Client: What surface of the target does this minibinder cover?

Consultant: A helix bearing aromatic and aliphatic side chains, the acidic stretch at its end, and a neighbouring loop. The target is the HicB-like antitoxin of toxin-antitoxin system domain-containing protein from Enterocloster bolteae.

Client: Here is the target: MTFTYPAVFTPHKNDKGYHVTFPDLQCCEADGPDLEDAVEHAREAAYNWLYLEIEEKTFEFPPQTHMEDIRLEEGEFLKHIMVTVKLLPDND

And the 77-residue starting binder: SSEAIIEELMALYDGDAEFQRRGREILALIEAGDPELIREIRERIPLLMRYWRRNVADDEAEEIEVRRLFLALLAAQ

A model of the two together, with the target as the first chain:
């Protein structure tokens, strides 16, 4: 199954790299020393979040918040993060 | 470290024998340090959280903190 969620990218104080949060995925965070790494780490974090959720709650996935409804602080921006999760042995 | 995270979870629930047994199995797999075991470790982590949710969990505040620990454990693999 493929999932897409908006992610908030917050620049580090030194302007090198980003901290990443997901409005729709509680406790899902990532960090990278540049944009490319931050995006890849965010994808990995979202994958782990969804993987854990699939195994526990039997397919209740958070709805995606529209980007226009997400409030950003100065310097922050949004990217959609797309993740593909294989459904594992239970019947998924 | 992966070991520290699973040991913290086990310490929180030292009164539940089944949680301890499953936690020790995960810890043993981590301590083996074999890259070929990473998939099995990753598969056991959600199953331990499912056991916890069904048999141990008592409130939402606890669930948030436990989820944070399980996510950290997965990320460490």
């Amino acid at each position: 199954m493929t999932f897409t969620y908006p992610a908030v990218f917050t620049p580090h104080k030194n302007d090198k790299g980003y901290h990443v949060t997901f409005p729709d995925l509680q406790c899902c965070e990532a960090d990278g020393p540049d944009l490319e790494d931050a995006v890849e780490h965010a994808r990995e974090a979202a994958y782990n979040w969804l993987y854990l959720e699939i195994e526990e709650k039997t397919f209740e996935f958070p709805p995606q918040t529209h980007m226009e409804d997400i409030r950003l602080e100065e310097g922050e921006f949004l990217k959609h993060i797309m993740v593909t999760v294989k459904l594992l042995p239970d019947n998924d | 470290s992966s070991e520290a995270i699973i040991e913290e979870l086990m310490a929180l629930y030292d009164g539940d024998a089944e949680f301890q047994r499953r936690g020790r199995e995960i810890l043993a797999l981590i301590e083996a340090g074999d890259p070929e075991l990473i998939r099995e470790i990753r598969e056991r982590i959600p199953l331990l959280m499912r056991y916890w949710r069904r048999n141990v969990a008592d409130d939402e505040a606890e669930e948030i903190e436990v989820r944070r620990l399980f996510l950290a454990l997965l990320a460490a693999q």

Consultant: All the structures and outcomes we discuss are computed, and none is confirmed by experiment.

Client: What does asparagine in place of Pro46 do, in binder helix 3?

Consultant: It is predicted to weaken binding greatly. Proline rests against the target's Tyr51, Leu52 and Glu55, whereas the variant cannot be placed reliably. A polar amide probably suits this largely greasy patch poorly.

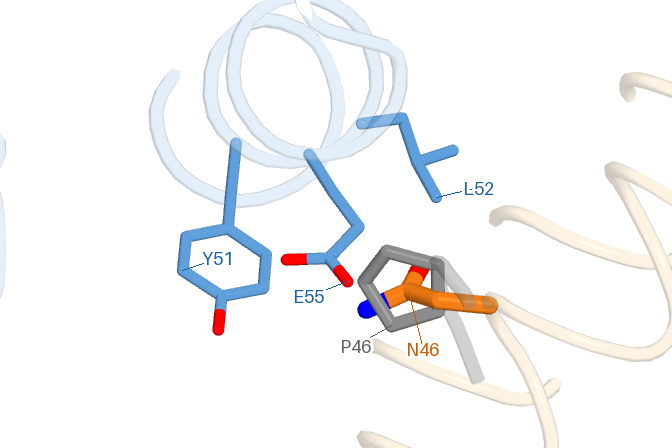
Asparagine (orange) in place of binder Pro46 (gray), with target Tyr51, Leu52 and Glu55 (blue). These views use one predicted model apiece and draw its polar contacts as dashes; the description keeps to bonds found in a majority of the models.

Client: And glutamate in place of Arg42, in the same helix?

Consultant: Predicted affinity falls. Arginine hydrogen-bonds to target Asn48 and has a backbone hydrogen bond with target Tyr51. With glutamate, no dependable arrangement emerges; perhaps the acidic target disfavors added negative charge.

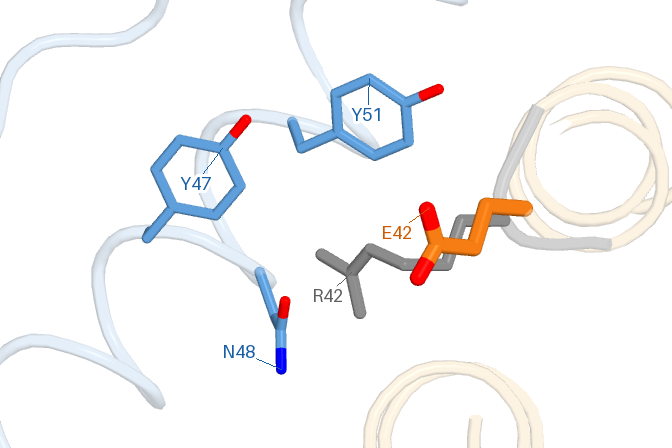
Glutamate in place of Arg42, with target Tyr47, Asn48 and Tyr51.

Client: What about lysine in place of Pro46, with histidine in place of Arg53?

Consultant: That is a far poorer predicted binder, with no trustworthy placement. It gives up both the proline ring and the arginine that forms a salt bridge with target Glu56, so the blame cannot be divided.

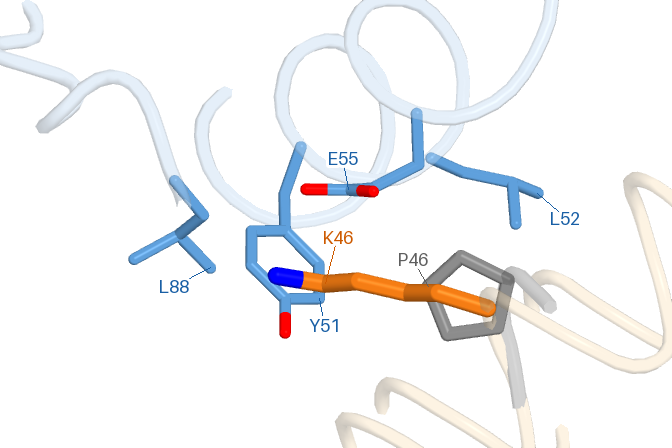
Lysine in place of Pro46, overlaid on the earlier pose, with target Tyr51, Leu52 and Glu55.

Client: Histidine in place of Arg50?

Consultant: Predicted binding is improved. Arginine, in helix 3, forms salt bridges with target Glu55 and Asp90 and hydrogen-bonds to the Glu55 backbone. Histidine instead hydrogen-bonds to the target's Leu52 backbone and lies against Glu55 and Glu56. A compact polar ring may fit better here. This becomes the best design so far, which the next variant builds on.

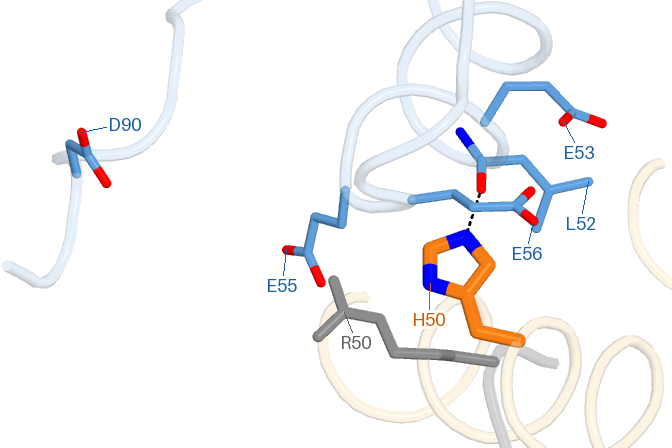
Histidine in place of Arg50, with target Leu52, Glu55, Glu56 and Asp90.

Client: How does glycine in place of Leu71 fare, in helix 4?

Consultant: Predicted affinity falls sharply. Leucine nestles against target Cys27, Trp49 and Leu52, and without it the binder's position is uncertain. Glycine likely leaves a hydrophobic gap and may loosen the helix.

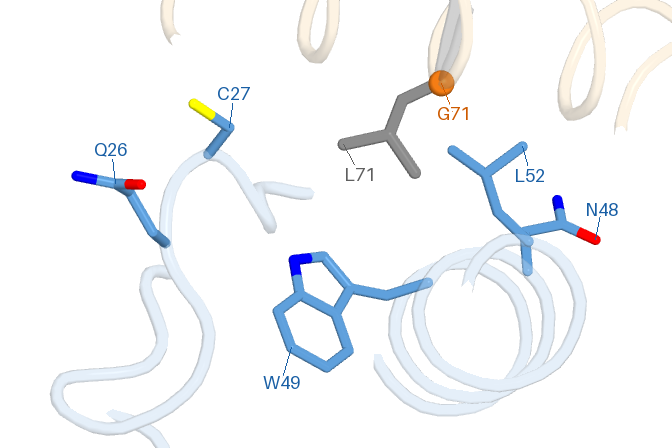
Glycine in place of Leu71, overlaid on the earlier pose, with target Cys27, Trp49 and Leu52.

Client: Leucine in place of Arg42, together with tyrosine in place of Met49?

Consultant: This is expected to be a stronger binder, and both edits carry forward. Leu42 keeps the backbone bond with target Tyr51 but loses the bond to Asn48. Tyr49 touches target Leu52, as methionine does, and also meets and hydrogen-bonds to Glu53. Binder Arg54 gains a salt bridge with target Glu55, while binder Pro46 and His50 lose contact with target Leu52 and Glu56, respectively. Neither edit can take sole credit.

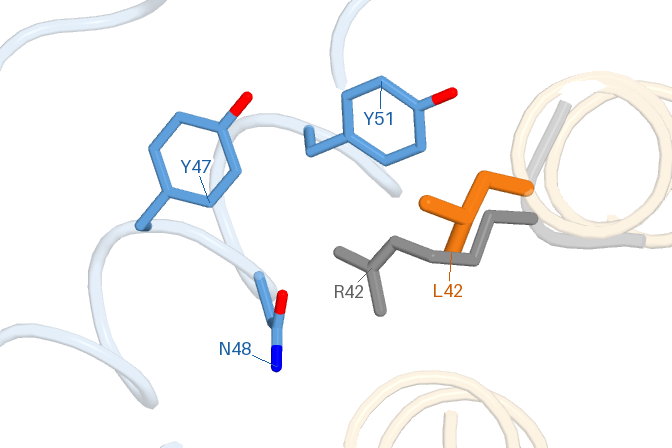
Leucine in place of Arg42, with target Tyr47, Asn48 and Tyr51.

Client: Then arginine in place of Leu42, plus isoleucine in place of Val56?

Consultant: Predicted affinity rises, making this the best design so far. Arg42 regains its hydrogen bond to target Asn48, and binder Pro46 meets target Leu52 again. Position 56, also in helix 3, has no lasting target contact with either side chain. The restored bond is a plausible cause, but isoleucine could contribute indirectly.

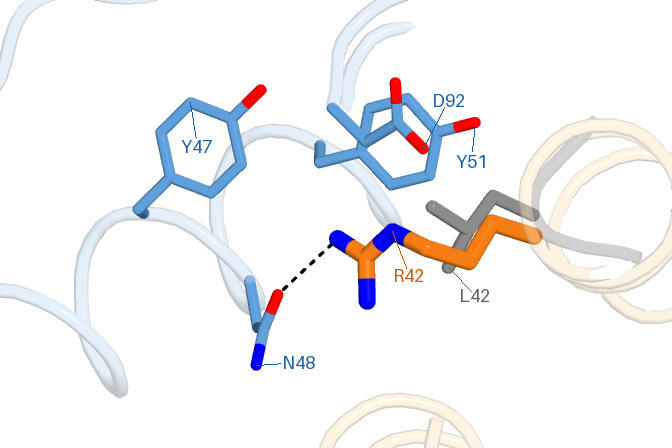
Arginine in place of Leu42, with target Tyr47, Asn48, Tyr51 and Asp92.

Client: Arginine in place of Asp34, and alanine in place of Pro46?

Consultant: Predicted binding is greatly reduced. Loop position 34 stays off the interface. Alanine only grazes target Tyr51 and Leu52, and binder Arg42 loses its backbone bond with Tyr51, although binder Leu71 gains contact with target Asn48. Lost packing seems the likelier cause, though this pair cannot establish that.

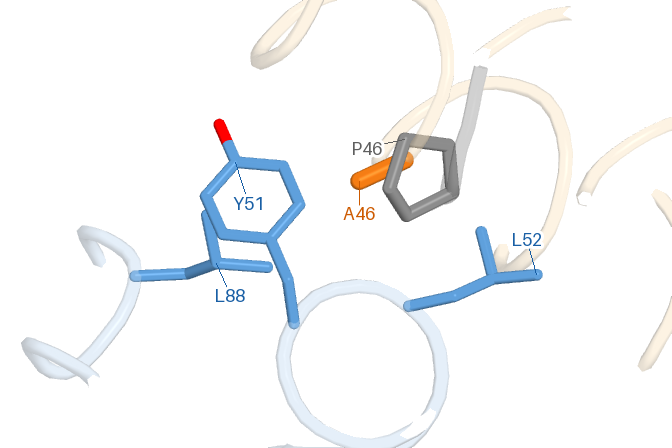
Alanine in place of Pro46, with target Tyr51, Leu52 and Leu88.

Client: Leucine in place of Ile30?

Consultant: Predicted binding is essentially unchanged. Neither side chain engages the target from helix 2, and Ile30 stays.

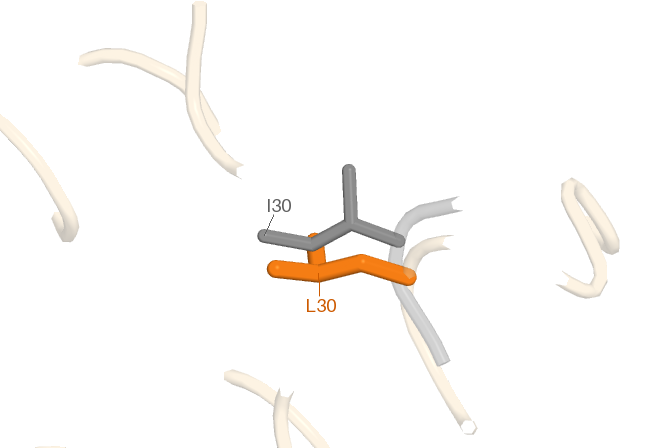
Leucine in place of Ile30, with no target residue near enough to draw.

Client: Methionine in place of Phe19, with lysine in place of Glu63?

Consultant: Predicted affinity holds about level, so neither is kept. These positions, in helices 2 and 4, lack persistent target contacts before and after.

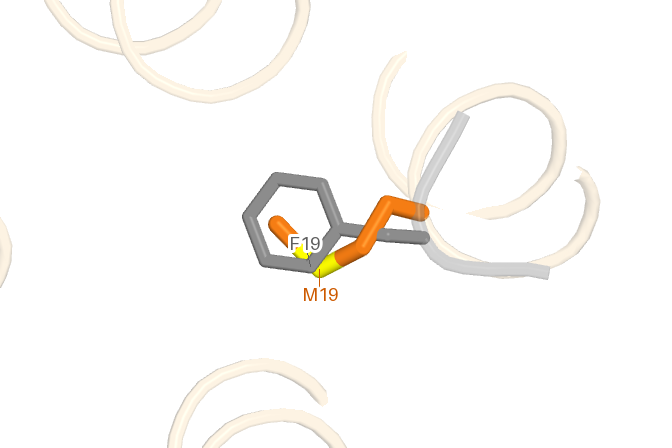
Methionine in place of Phe19, with no target residue in range.

Client: Glutamate in place of Asp14, with arginine in place of Asp34?

Consultant: This is expected to bind about equally well, and neither edit is adopted. Both loop positions remain outside the interface. That suggests Arg34 is not what harms the earlier Ala46 variant.

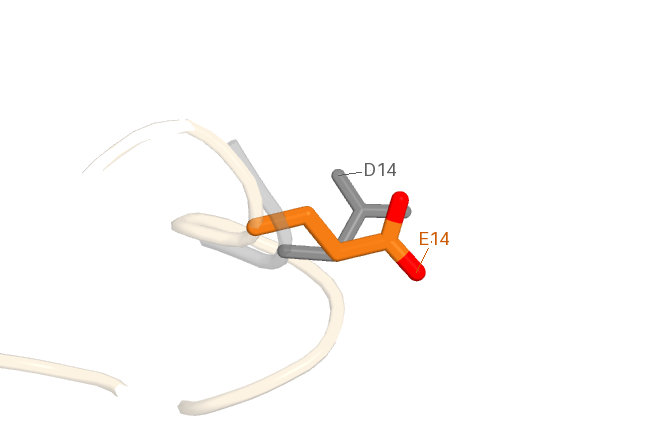
Glutamate in place of Asp14, with no target residue nearby.

Client: What happens with valine in place of Tyr49?

Consultant: It is expected to be a much weaker binder. Valine still touches target Leu52 but no longer reaches Glu53. Binder His50 loses its contacts with both, and binder Arg67 loses its hydrogen bond to target Gln26. New contacts from binder Pro46 to target Glu55 and binder Arg53 to target Glu56 do not compensate. Tyrosine's reach and hydroxyl appear to support a wider network.

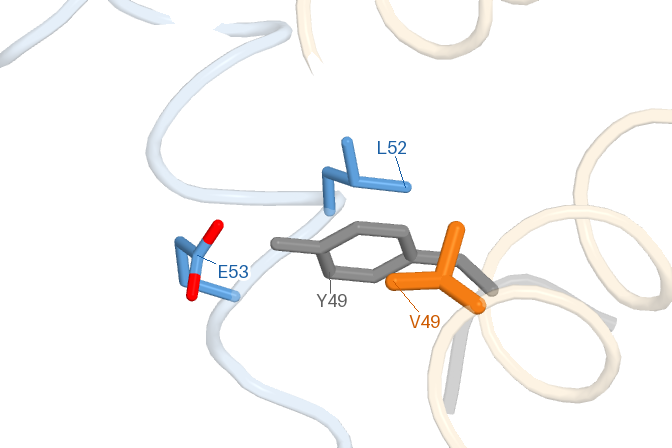
Valine in place of Tyr49, with target Leu52 and Glu53.

Client: Methionine in place of Glu43, and serine in place of Ala75?

Consultant: Predicted binding hardly moves, so both are left behind. Met43 makes a backbone hydrogen bond with target Tyr51, which glutamate only brushes. Position 75 skims target Asn48 either way. Both seem peripheral.

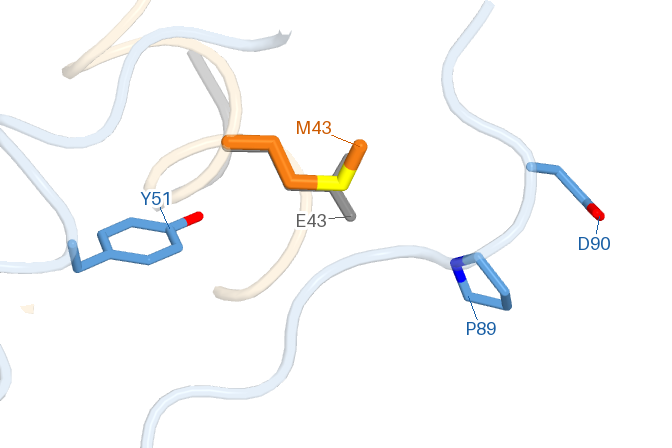
Methionine in place of Glu43, with target Tyr51, Pro89 and Asp90.

Client: And alanine in place of Pro46 by itself?

Consultant: That is predicted to weaken binding severely. Alanine keeps contact with target Tyr51 but loses Leu52, and binder Arg42 again loses its backbone bond with Tyr51. This edit alone therefore suffices for a large loss. Proline's ring may both fill the space and set the local backbone shape.

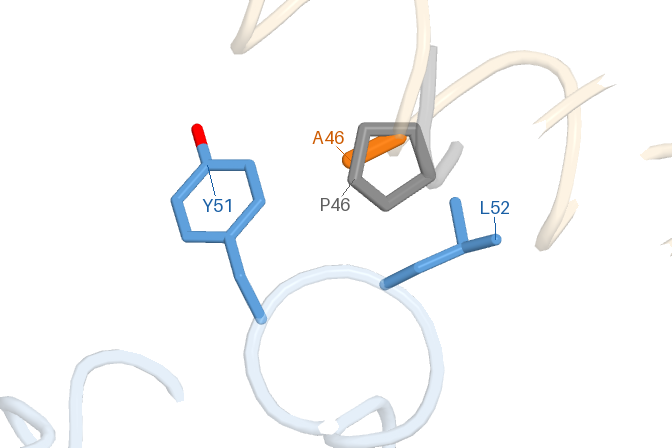
Alanine in place of Pro46, with target Tyr51 and Leu52.

Client: Methionine in place of Arg67, with isoleucine in place of Leu74?

Consultant: Predicted affinity falls steeply, and the modelled complex becomes unreliable. In helix 4, Arg67 hydrogen-bonds to target Gln26, touches Cys27 and forms a salt bridge with Glu53, while Leu74 sits against target Asn48, Tyr51 and Leu52. Lost charge, altered branching or both could be responsible.

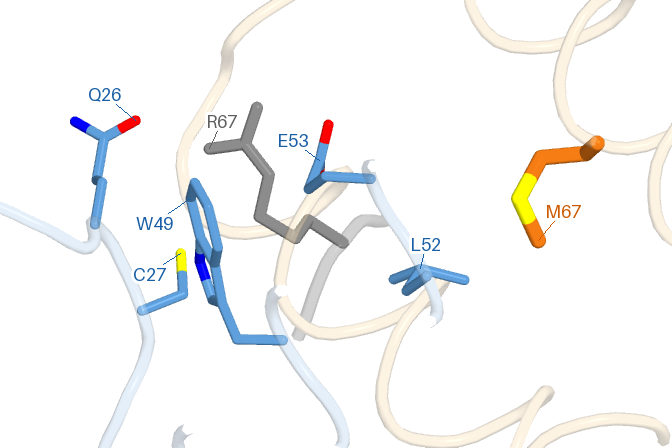
Methionine in place of Arg67, overlaid on the earlier pose, with target Gln26, Cys27 and Glu53.

Client: Lysine in place of Arg67, with aspartate in place of Ala75?

Consultant: Predicted binding is about the same, and neither edit carries forward. Lysine loses the bond to target Gln26 but retains the Cys27 contact and Glu53 salt bridge. Asp75 hydrogen-bonds to target Asn48, which alanine scarcely reaches. Positive charge may be enough at 67, or the edits may offset each other.

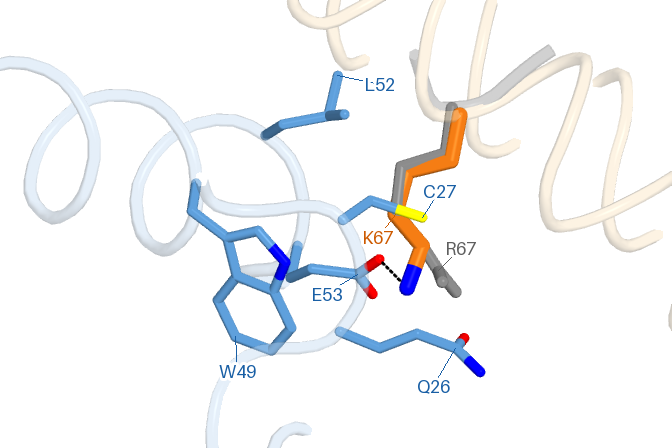
Lysine in place of Arg67, with target Gln26, Cys27 and Glu53.

Client: Which design is best overall?

Consultant: The one with tyrosine in place of Met49, histidine in place of Arg50 and isoleucine in place of Val56. It is a far better predicted binder than the start, with a confidently modelled interface.

Its sequence is: SSEAIIEELMALYDGDAEFQRRGREILALIEAGDPELIREIRERIPLLYHYWRRNIADDEAEEIEVRRLFLALLAAQ

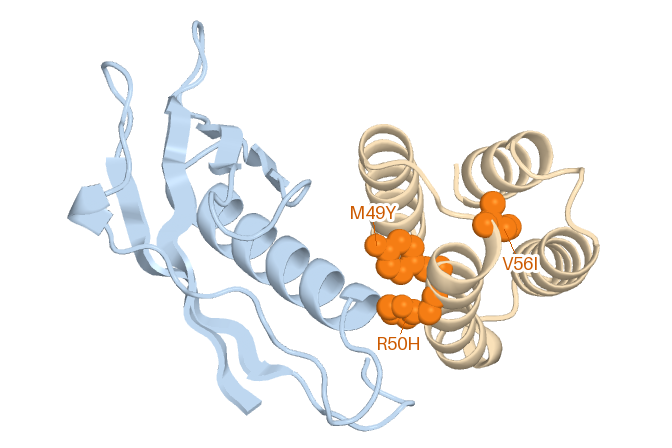
The final complex, with the target pale blue, the binder pale orange and side chains differing from the start as orange spheres.

Client: So what does this target want from a binder?

Consultant: The predictions favor close nonpolar packing around target Tyr51 and Leu52, extending to Trp49 and Cys27. Binder Pro46 and Leu71 have the clearest support; Phe70 and Leu74 also line this patch but are not tested alone.

Around it, they favor binder Arg42 reaching target Asn48, Tyr49 spanning target Leu52 and Glu53, and His50 bonding to the target's backbone. Binder Arg53, Arg54 and a positive side chain at 67 complement target Glu53 and Glu55.

They argue against replacing binder Pro46, shrinking Tyr49 or Leu71, putting glutamate at 42, or combining methionine at 67 with isoleucine at 74. Variants confined to positions off the interface leave predicted binding about where it is.